Designing a nanobody against a bacterial four helix bundle protein

The target, a bacterial four helix bundle protein: MQDFKKLLVWQKSFDFVSAIYQHTAMYPSEEKYALISQTRRAVISISNNIAEGCGRFTQNDLVHFLQMSLGSANEVENCLLIANSLKYLSDENMNELNDRNTEIRKMMLSLIDKIRKGN

The starting nanobody, numbered sequentially along its chain: EVQLQASGGGFVQPGGSLRLSCAASGSTSSSDYMGWFRQAPGKEREFVSAINIDDSRYSYYADSVKGRFTISRDNSKNTVYLQMNSLRAEDTATYYCAPLEYGRIDGNYDYWGQGTQVTVSS

Co-folded model of the target and the binder:
Amino acid sequence: MQDFKKLLVWQKSFDFVSAIYQHTAMYPSEEKYALISQTRRAVISISNNIAEGCGRFTQNDLVHFLQMSLGSANEVENCLLIANSLKYLSDENMNELNDRNTEIRKMMLSLIDKIRKGN
Amino acid sequence: EVQLQASGGGFVQPGGSLRLSCAASGSTSSSDYMGWFRQAPGKEREFVSAINIDDSRYSYYADSVKGRFTISRDNSKNTVYLQMNSLRAEDTATYYCAPLEYGRIDGNYDYWGQGTQVTVSS
Repeated sequence: MQDFKKLLVWQKSFDFVSAIYQHTAMYPSEEKYALISQTRRAVISISNNIAEGCGRFTQNDLVHFLQMSLGSANEVENCLLIANSLKYLSDENMNELNDRNTEIRKMMLSLIDKIRKGN
Repeated sequence: EVQLQASGGGFVQPGGSLRLSCAASGSTSSSDYMGWFRQAPGKEREFVSAINIDDSRYSYYADSVKGRFTISRDNSKNTVYLQMNSLRAEDTATYYCAPLEYGRIDGNYDYWGQGTQVTVSS
């Protein structure tokens, strides 16, 4: 069990929420309960799953929640691709957001690998 | 095996600038991020900044130094820099560099190399 606020990946995923909220606020209002809601829920789940994993007592549980967070990061990528295909996001903004999402995903994979190798 | 050497500290007046460097000797391939930490007398060591050594576009800063400090990396020299501008008295500390173990920013590591002293006073 550890303080999730002391993990860089949590800090980056937490900051990423604000960027997603800022960009999704520009989407058409008809998406409020569709793409906007789905994208925001997915990005919050990235940091939520990291935090929940840190509250568990075993490293296996921590890895399980980090894997769930990876799934949420994949969902964010899918939502960003959909938004770009619908012309809600420019190519430049979609690439910038997806680069941040990819860094977060890579950090979680690296952390999982280190936990499994270190026990 | 990695040996990390922080350097570039000194005395400076408030509002001044310093550039710290962190040179590694040996292999650093096992770490994703290199970080700067600092410790003032009687205080706990605190996180300052970090940079991704595989992709220097990605950096992170503690709130207390955002906009004043810039972390960068020179791939050809395997060296990480911390450019410190608009220095304040509260920046006075010993500065350390280290790879982020398990991506942690709390500075609760078993081993630290030598640091470099930064003193900001009029």

All structures and outcomes here are computed predictions, untested by experiment.

1. Does Y33D+N52Y favour or disfavour binding? It strongly disfavours predicted binding. In the starting design, the first incumbent, CDR1 Tyr33 rests against the target's Leu8 and Met107 and hydrogen-bonds to its Glu103, while CDR2 Asn52 makes no lasting contact. The mutant cannot be placed reliably. Aspartate may both lose the nonpolar contact and repel Glu103, though the bulkier Tyr52 could also be responsible.

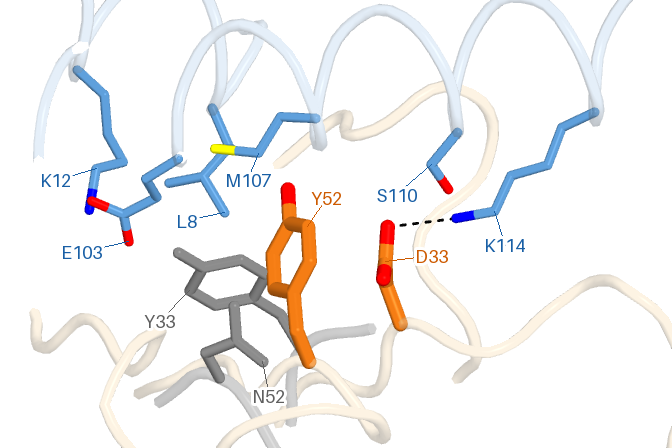
Y33D+N52Y near Leu8, Glu103 and Met107, with old side chains gray, new ones orange and target residues blue. In every panel, a dashed line is a polar contact in that particular model; a bond that most other predictions lack is treated as absent in the text.

2. How does D32Q+R104H affect affinity? Predicted affinity falls sharply. CDR1 Asp32 hydrogen-bonds to the target's Ser110, and CDR3 Arg104 to its Gln2. The replacements remove a charge and shorten a reach, perhaps disturbing these bonds, but the mutant has no dependable pose to inspect.

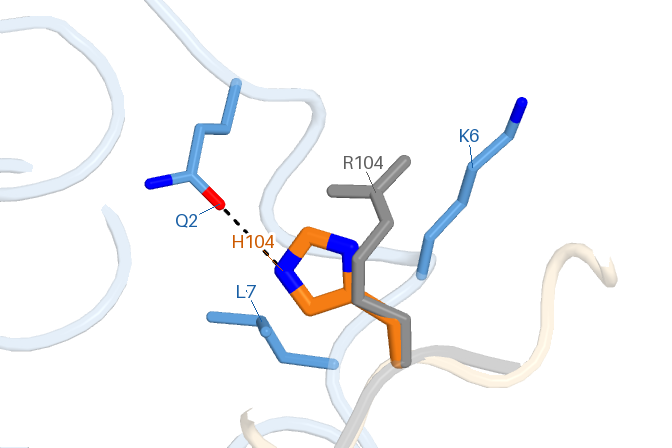
R104H near the target's Gln2, Lys6 and Leu7.

3. Does Y33I+R104D make a better binder? No, a much worse one is predicted, with no settled position on the target. Isoleucine is nonpolar but cannot copy Tyr33's hydrogen bond to the target's Glu103, and aspartate may be too short to reach its Gln2.

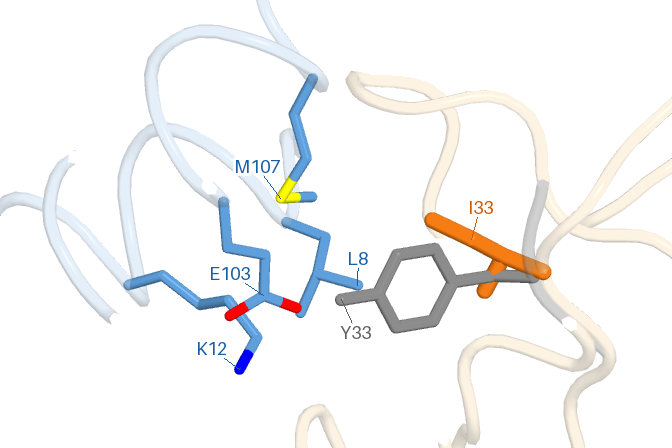
Y33I, overlaid on the incumbent's pose, near the target's Leu8, Glu103 and Met107.

4. Does the L100Y+Y102H mutant retain less affinity than the incumbent? Yes, far less in the prediction. In CDR3, Leu100 grazes the target's Leu8, and Tyr102 lies against its Leu111, Lys114 and Ile115. The mutant's placement is uncertain. A ring at 100 may crowd the interface, or the smaller, more polar histidine may suit that largely nonpolar patch poorly.

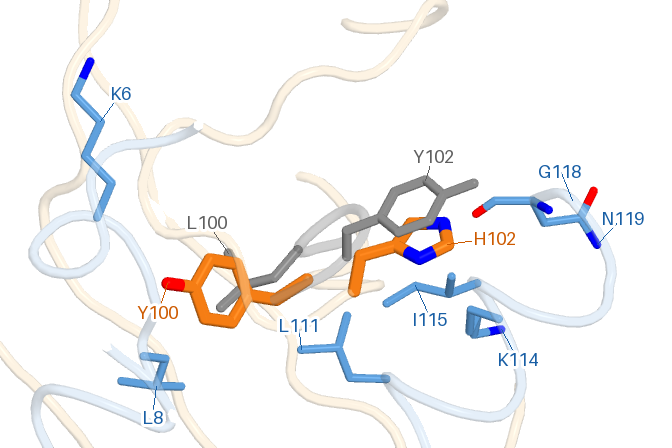
L100Y+Y102H near the target's Leu8, Leu111, Lys114 and Ile115.

5. Does D32T+Y33M help or hinder binding? It greatly hinders predicted binding, and no reliable complex emerges. Threonine may not preserve Asp32's bond to the target's Ser110. Methionine could meet the target's Leu8 and Met107, but lacks the hydroxyl that Tyr33 offers Glu103.

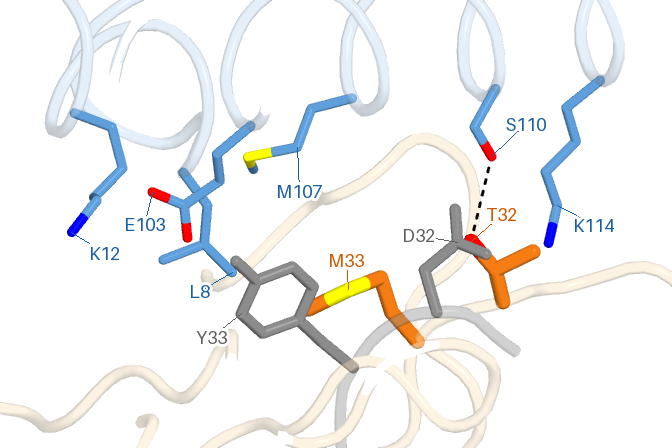
D32T+Y33M near the target's Leu8, Glu103, Met107 and Ser110.

6. What does A50P+Y102F do to affinity? Predicted affinity drops steeply. CDR2 Pro50 sits more firmly against the target's Leu8 than alanine does, while Phe102 keeps the target's Leu111 and Lys114 but loses Ile115. The binder's Tyr58 trades contact with the target's Glu103 for Arg100 and a backbone hydrogen bond with Lys12. Framework Tyr60 stops nestling against the target's Leu8 and Lys12. Proline may distort the strand supporting these tyrosines, although the two replacements are not separated.

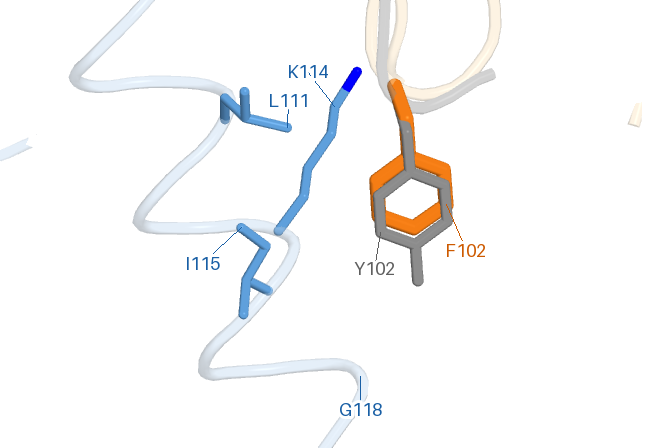
Y102F near the target's Leu111, Lys114 and Ile115.

7. Is Y33F+Y58L an improvement? No, this binder is predicted to be far worse and has no trustworthy pose. CDR2 Tyr58 leans on the target's Glu103 and hydrogen-bonds to the backbone of its Asp99. Neither new side chain can hydrogen-bond, so a polar link may be lost at 58, at 33 or at both.

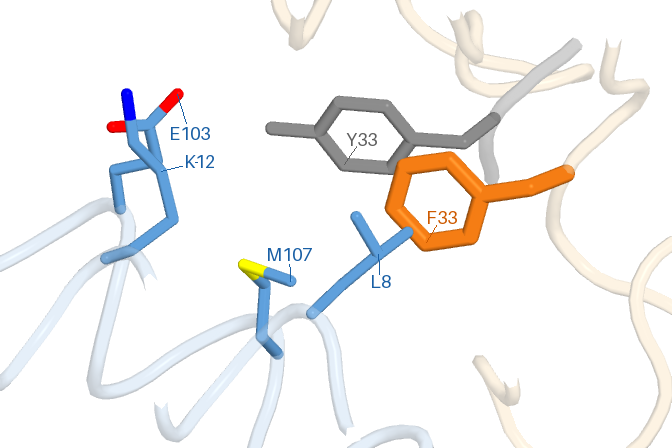
Y33F near the target's Leu8, Glu103 and Met107.

8. Does the Y33V+R57E mutant hold less affinity than the incumbent? Yes, much less is predicted, with its binding position unresolved. CDR2 Arg57 forms a salt bridge with the target's Asp99, which glutamate would be expected to repel. Valine also offers the target's Leu8 and Met107 less surface than Tyr33.

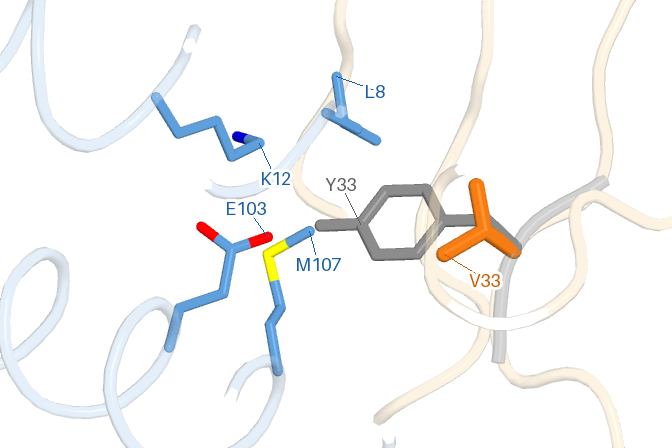
Y33V, overlaid on the incumbent's pose, near the target's Leu8, Glu103 and Met107.

9. Does Y58G+G103T favour or disfavour binding? It heavily disfavours modelled binding, leaving no credible pose. Glycine removes the ring that meets the target's Glu103. In CDR3, Gly103 shares a backbone hydrogen bond with the target's Leu8, and branched threonine may not fit the loop shape this needs.

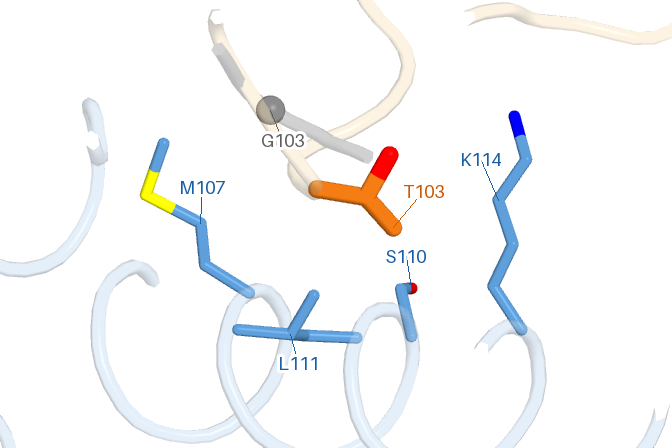
G103T near the target's Met107, Ser110, Leu111 and Lys114.

10. How does S30D+R57K affect affinity? Predicted affinity increases, and this mutant becomes the incumbent. Lys57 preserves the salt bridge to the target's Asp99. CDR1 Asp30, like the serine before it, only brushes the target's Lys114, but the binder's Asp32 gains a salt bridge to that lysine. A more negative CDR1 plausibly suits this spot, though neither replacement can be credited alone.

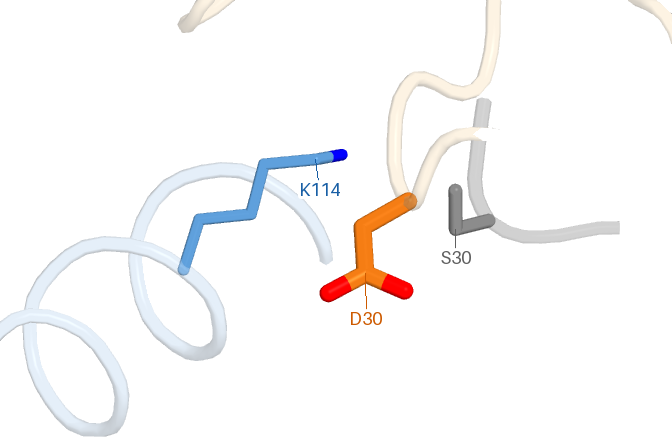
S30D near the target's Lys114.

11. Does D32E+Y33L make a better binder? No, the prediction is far worse, without a dependable complex. Glutamate keeps the charge, but its extra length may misalign Asp32's links to the target's Ser110 and Lys114. Leucine cannot supply Tyr33's hydrogen bond to the target's Glu103.

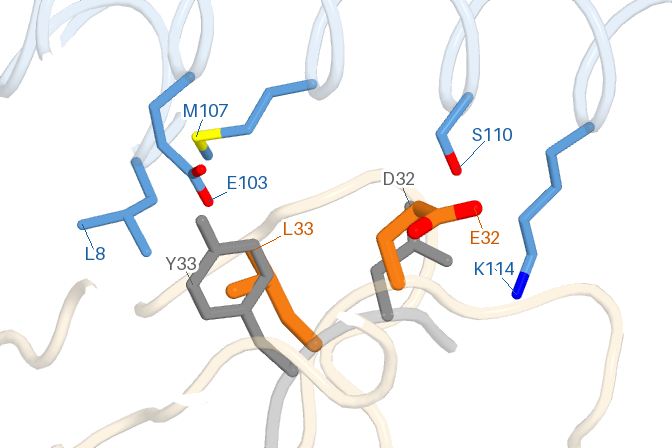
D32E+Y33L near the target's Leu8, Glu103, Ser110 and Lys114.

12. Does the Y58H+D106W mutant retain less affinity than the incumbent? Yes, its predicted affinity is far lower and its placement unclear. Tyr58 lies against the target's Asp99 and Glu103, hydrogen-bonding to the former, and CDR3 Asp106 rests against the target's Lys6. Histidine keeps a polar ring, whereas tryptophan adds bulk and removes a negative charge beside a lysine, possibly the greater disturbance.

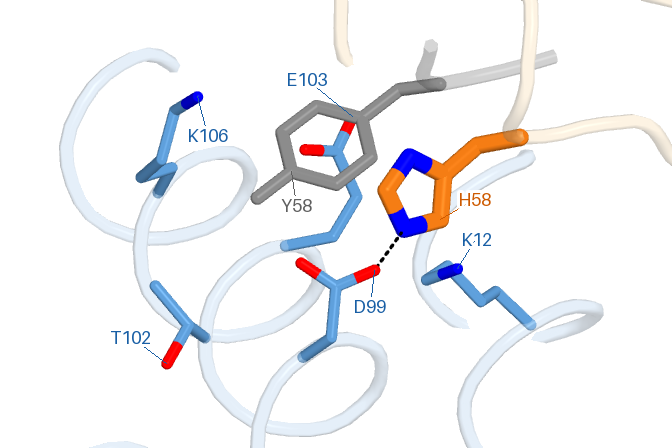
Y58H near the target's Asp99 and Glu103.

13. Does S59T+R104Y help or hinder binding? It does neither discernibly in the prediction, so the incumbent stays. CDR2 Thr59 keeps serine's backbone hydrogen bond with the target's Lys12. Arg104 only skims the target's Lys6 and Leu7 in this incumbent, while Tyr104 lies against both and against Met1. More contact evidently need not improve a design.

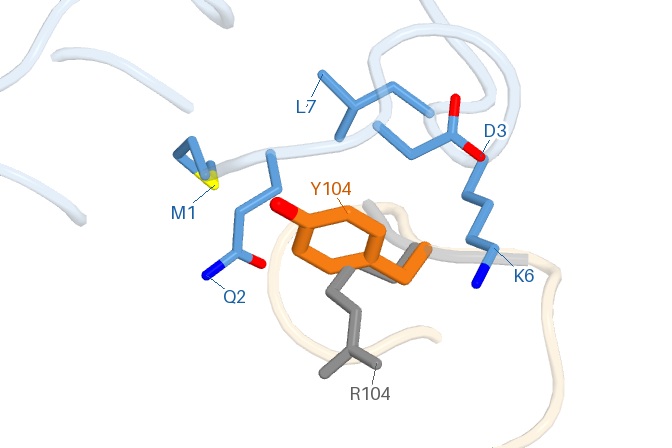
R104Y near the target's Met1, Lys6 and Leu7.

14. What does Y33R+L100I do to affinity? Predicted affinity decreases greatly, and no reliable pose is found. Arginine could pair with the target's Glu103, but probably replaces Tyr33's ring poorly against its Leu8 and Met107. Isoleucine also changes the shape of the binder's slight contact with that leucine.

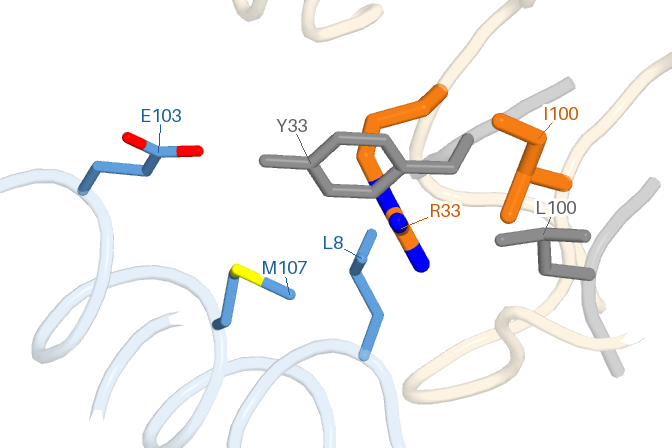
Y33R+L100I near the target's Leu8, Glu103 and Met107.

15. Is S31A+Y58H an improvement? Yes, it is predicted to bind better and becomes the incumbent. CDR1 Ala31, like serine, just grazes the target's Lys114. His58 stays against the target's Asp99 and Glu103, though without tyrosine's hydrogen bond, and the binder's Asn52 gains a hydrogen bond to Glu103. The smaller ring may permit that rearrangement, but Ala31 could contribute too. Since histidine is tolerated here, D106W is the likelier cause of the loss in mutant 12.

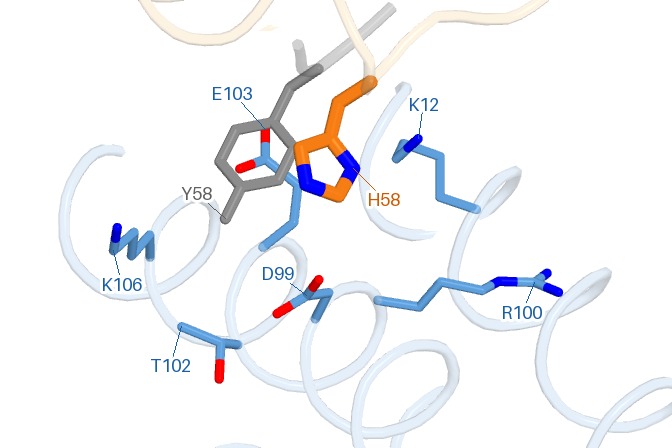
Y58H near the target's Asp99, Arg100 and Glu103.

16. Does the D30W+D106L mutant hold less affinity than the incumbent? Yes, far less is predicted, with no settled pose. Asp30 now makes a backbone hydrogen bond with the target's Lys114, and Asp106 contacts its Lys6. Both replacements put a nonpolar group in place of an acid near a lysine, plausibly sacrificing electrostatic attraction.

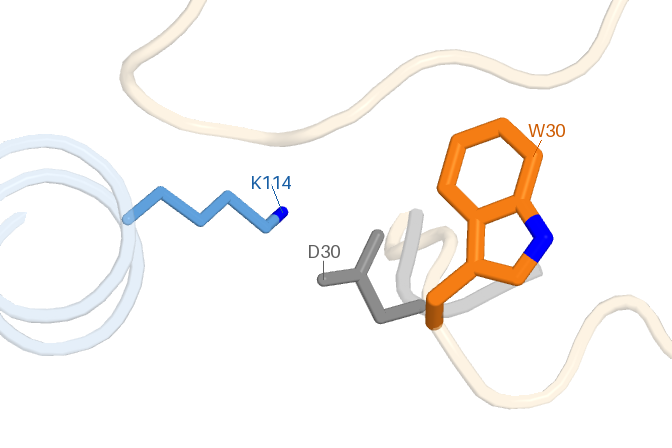
D30W, overlaid on the incumbent's pose, near the target's Lys114.

17. Does S56G+Y109P favour or disfavour binding? It favours predicted binding, and both replacements are kept. Neither CDR2 position 56 nor CDR3 position 109 touches the target consistently, before or after, so contacts do not explain the gain. Glycine and proline may instead favour useful loop shapes.

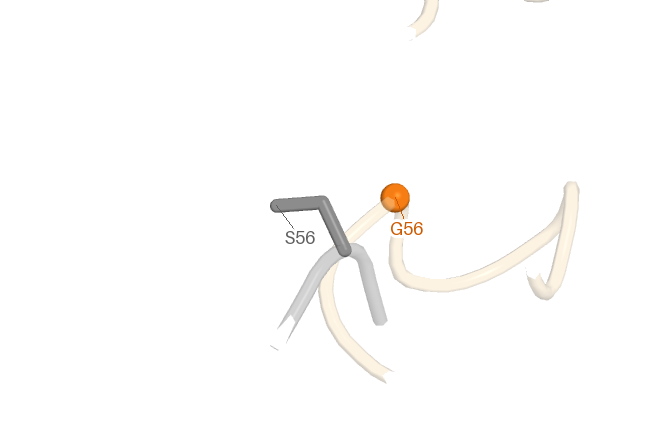
S56G, with no target residue close enough to be drawn.

The best design overall carries S30D+S31A+S56G+R57K+Y58H+Y109P and is predicted to bind far better than the start, with a confidently modelled interface.

Its sequence: EVQLQASGGGFVQPGGSLRLSCAASGSTSDADYMGWFRQAPGKEREFVSAINIDDGKHSYYADSVKGRFTISRDNSKNTVYLQMNSLRAEDTATYYCAPLEYGRIDGNPDYWGQGTQVTVSS

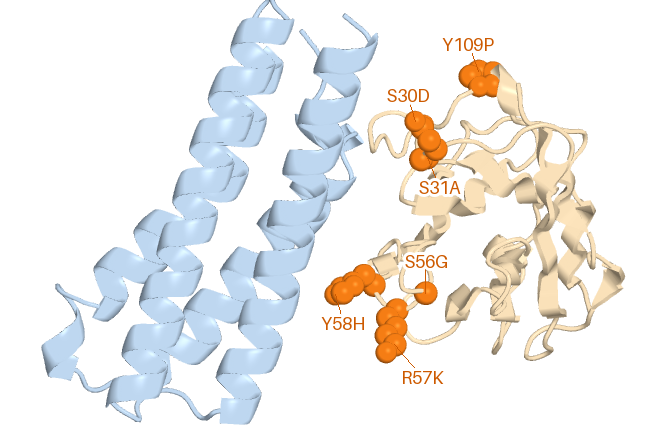
The final complex, with the target pale blue, the binder pale orange and side chains that differ from the start as orange spheres.

What does this target want from a binder? The predictions favour nonpolar cover for its Leu8, supplied by the binder's Tyr33, Tyr60, Leu100 and Ile105, and an aromatic ring, Tyr102, against its Leu111 and Lys114. Tyr33 also reaches the target's Met107 and Glu103, and Tyr60 hydrogen-bonds to its Gln11 and Asp15. Backbone hydrogen bonds join the binder's Ser59, Gly103 and Ile105 to the target's Lys12, Leu8 and Lys6, respectively.

Around this core, the predictions favour acids near the target's lysines: Asp30 and Asp32 by Lys114, and Asp106 by Lys6. The target's Asp99 and Glu103 suit hydrogen-bond donors such as the binder's His58, which bonds to Asp99 in the final model, and Asn52. A basic residue at 57 is retained, though its salt bridge is not among the final contacts, and the binder's Asp55 remains close to the like-charged Glu103.

The predictions discourage replacing Tyr33, Asp32, Tyr102 or Asp106, putting proline at 50, reversing the charge at 57 and using leucine or glycine at 58. Every replacement is tested in a pair, so these cautions are inferences, best supported at Tyr33, where every mutant is predicted to bind far worse.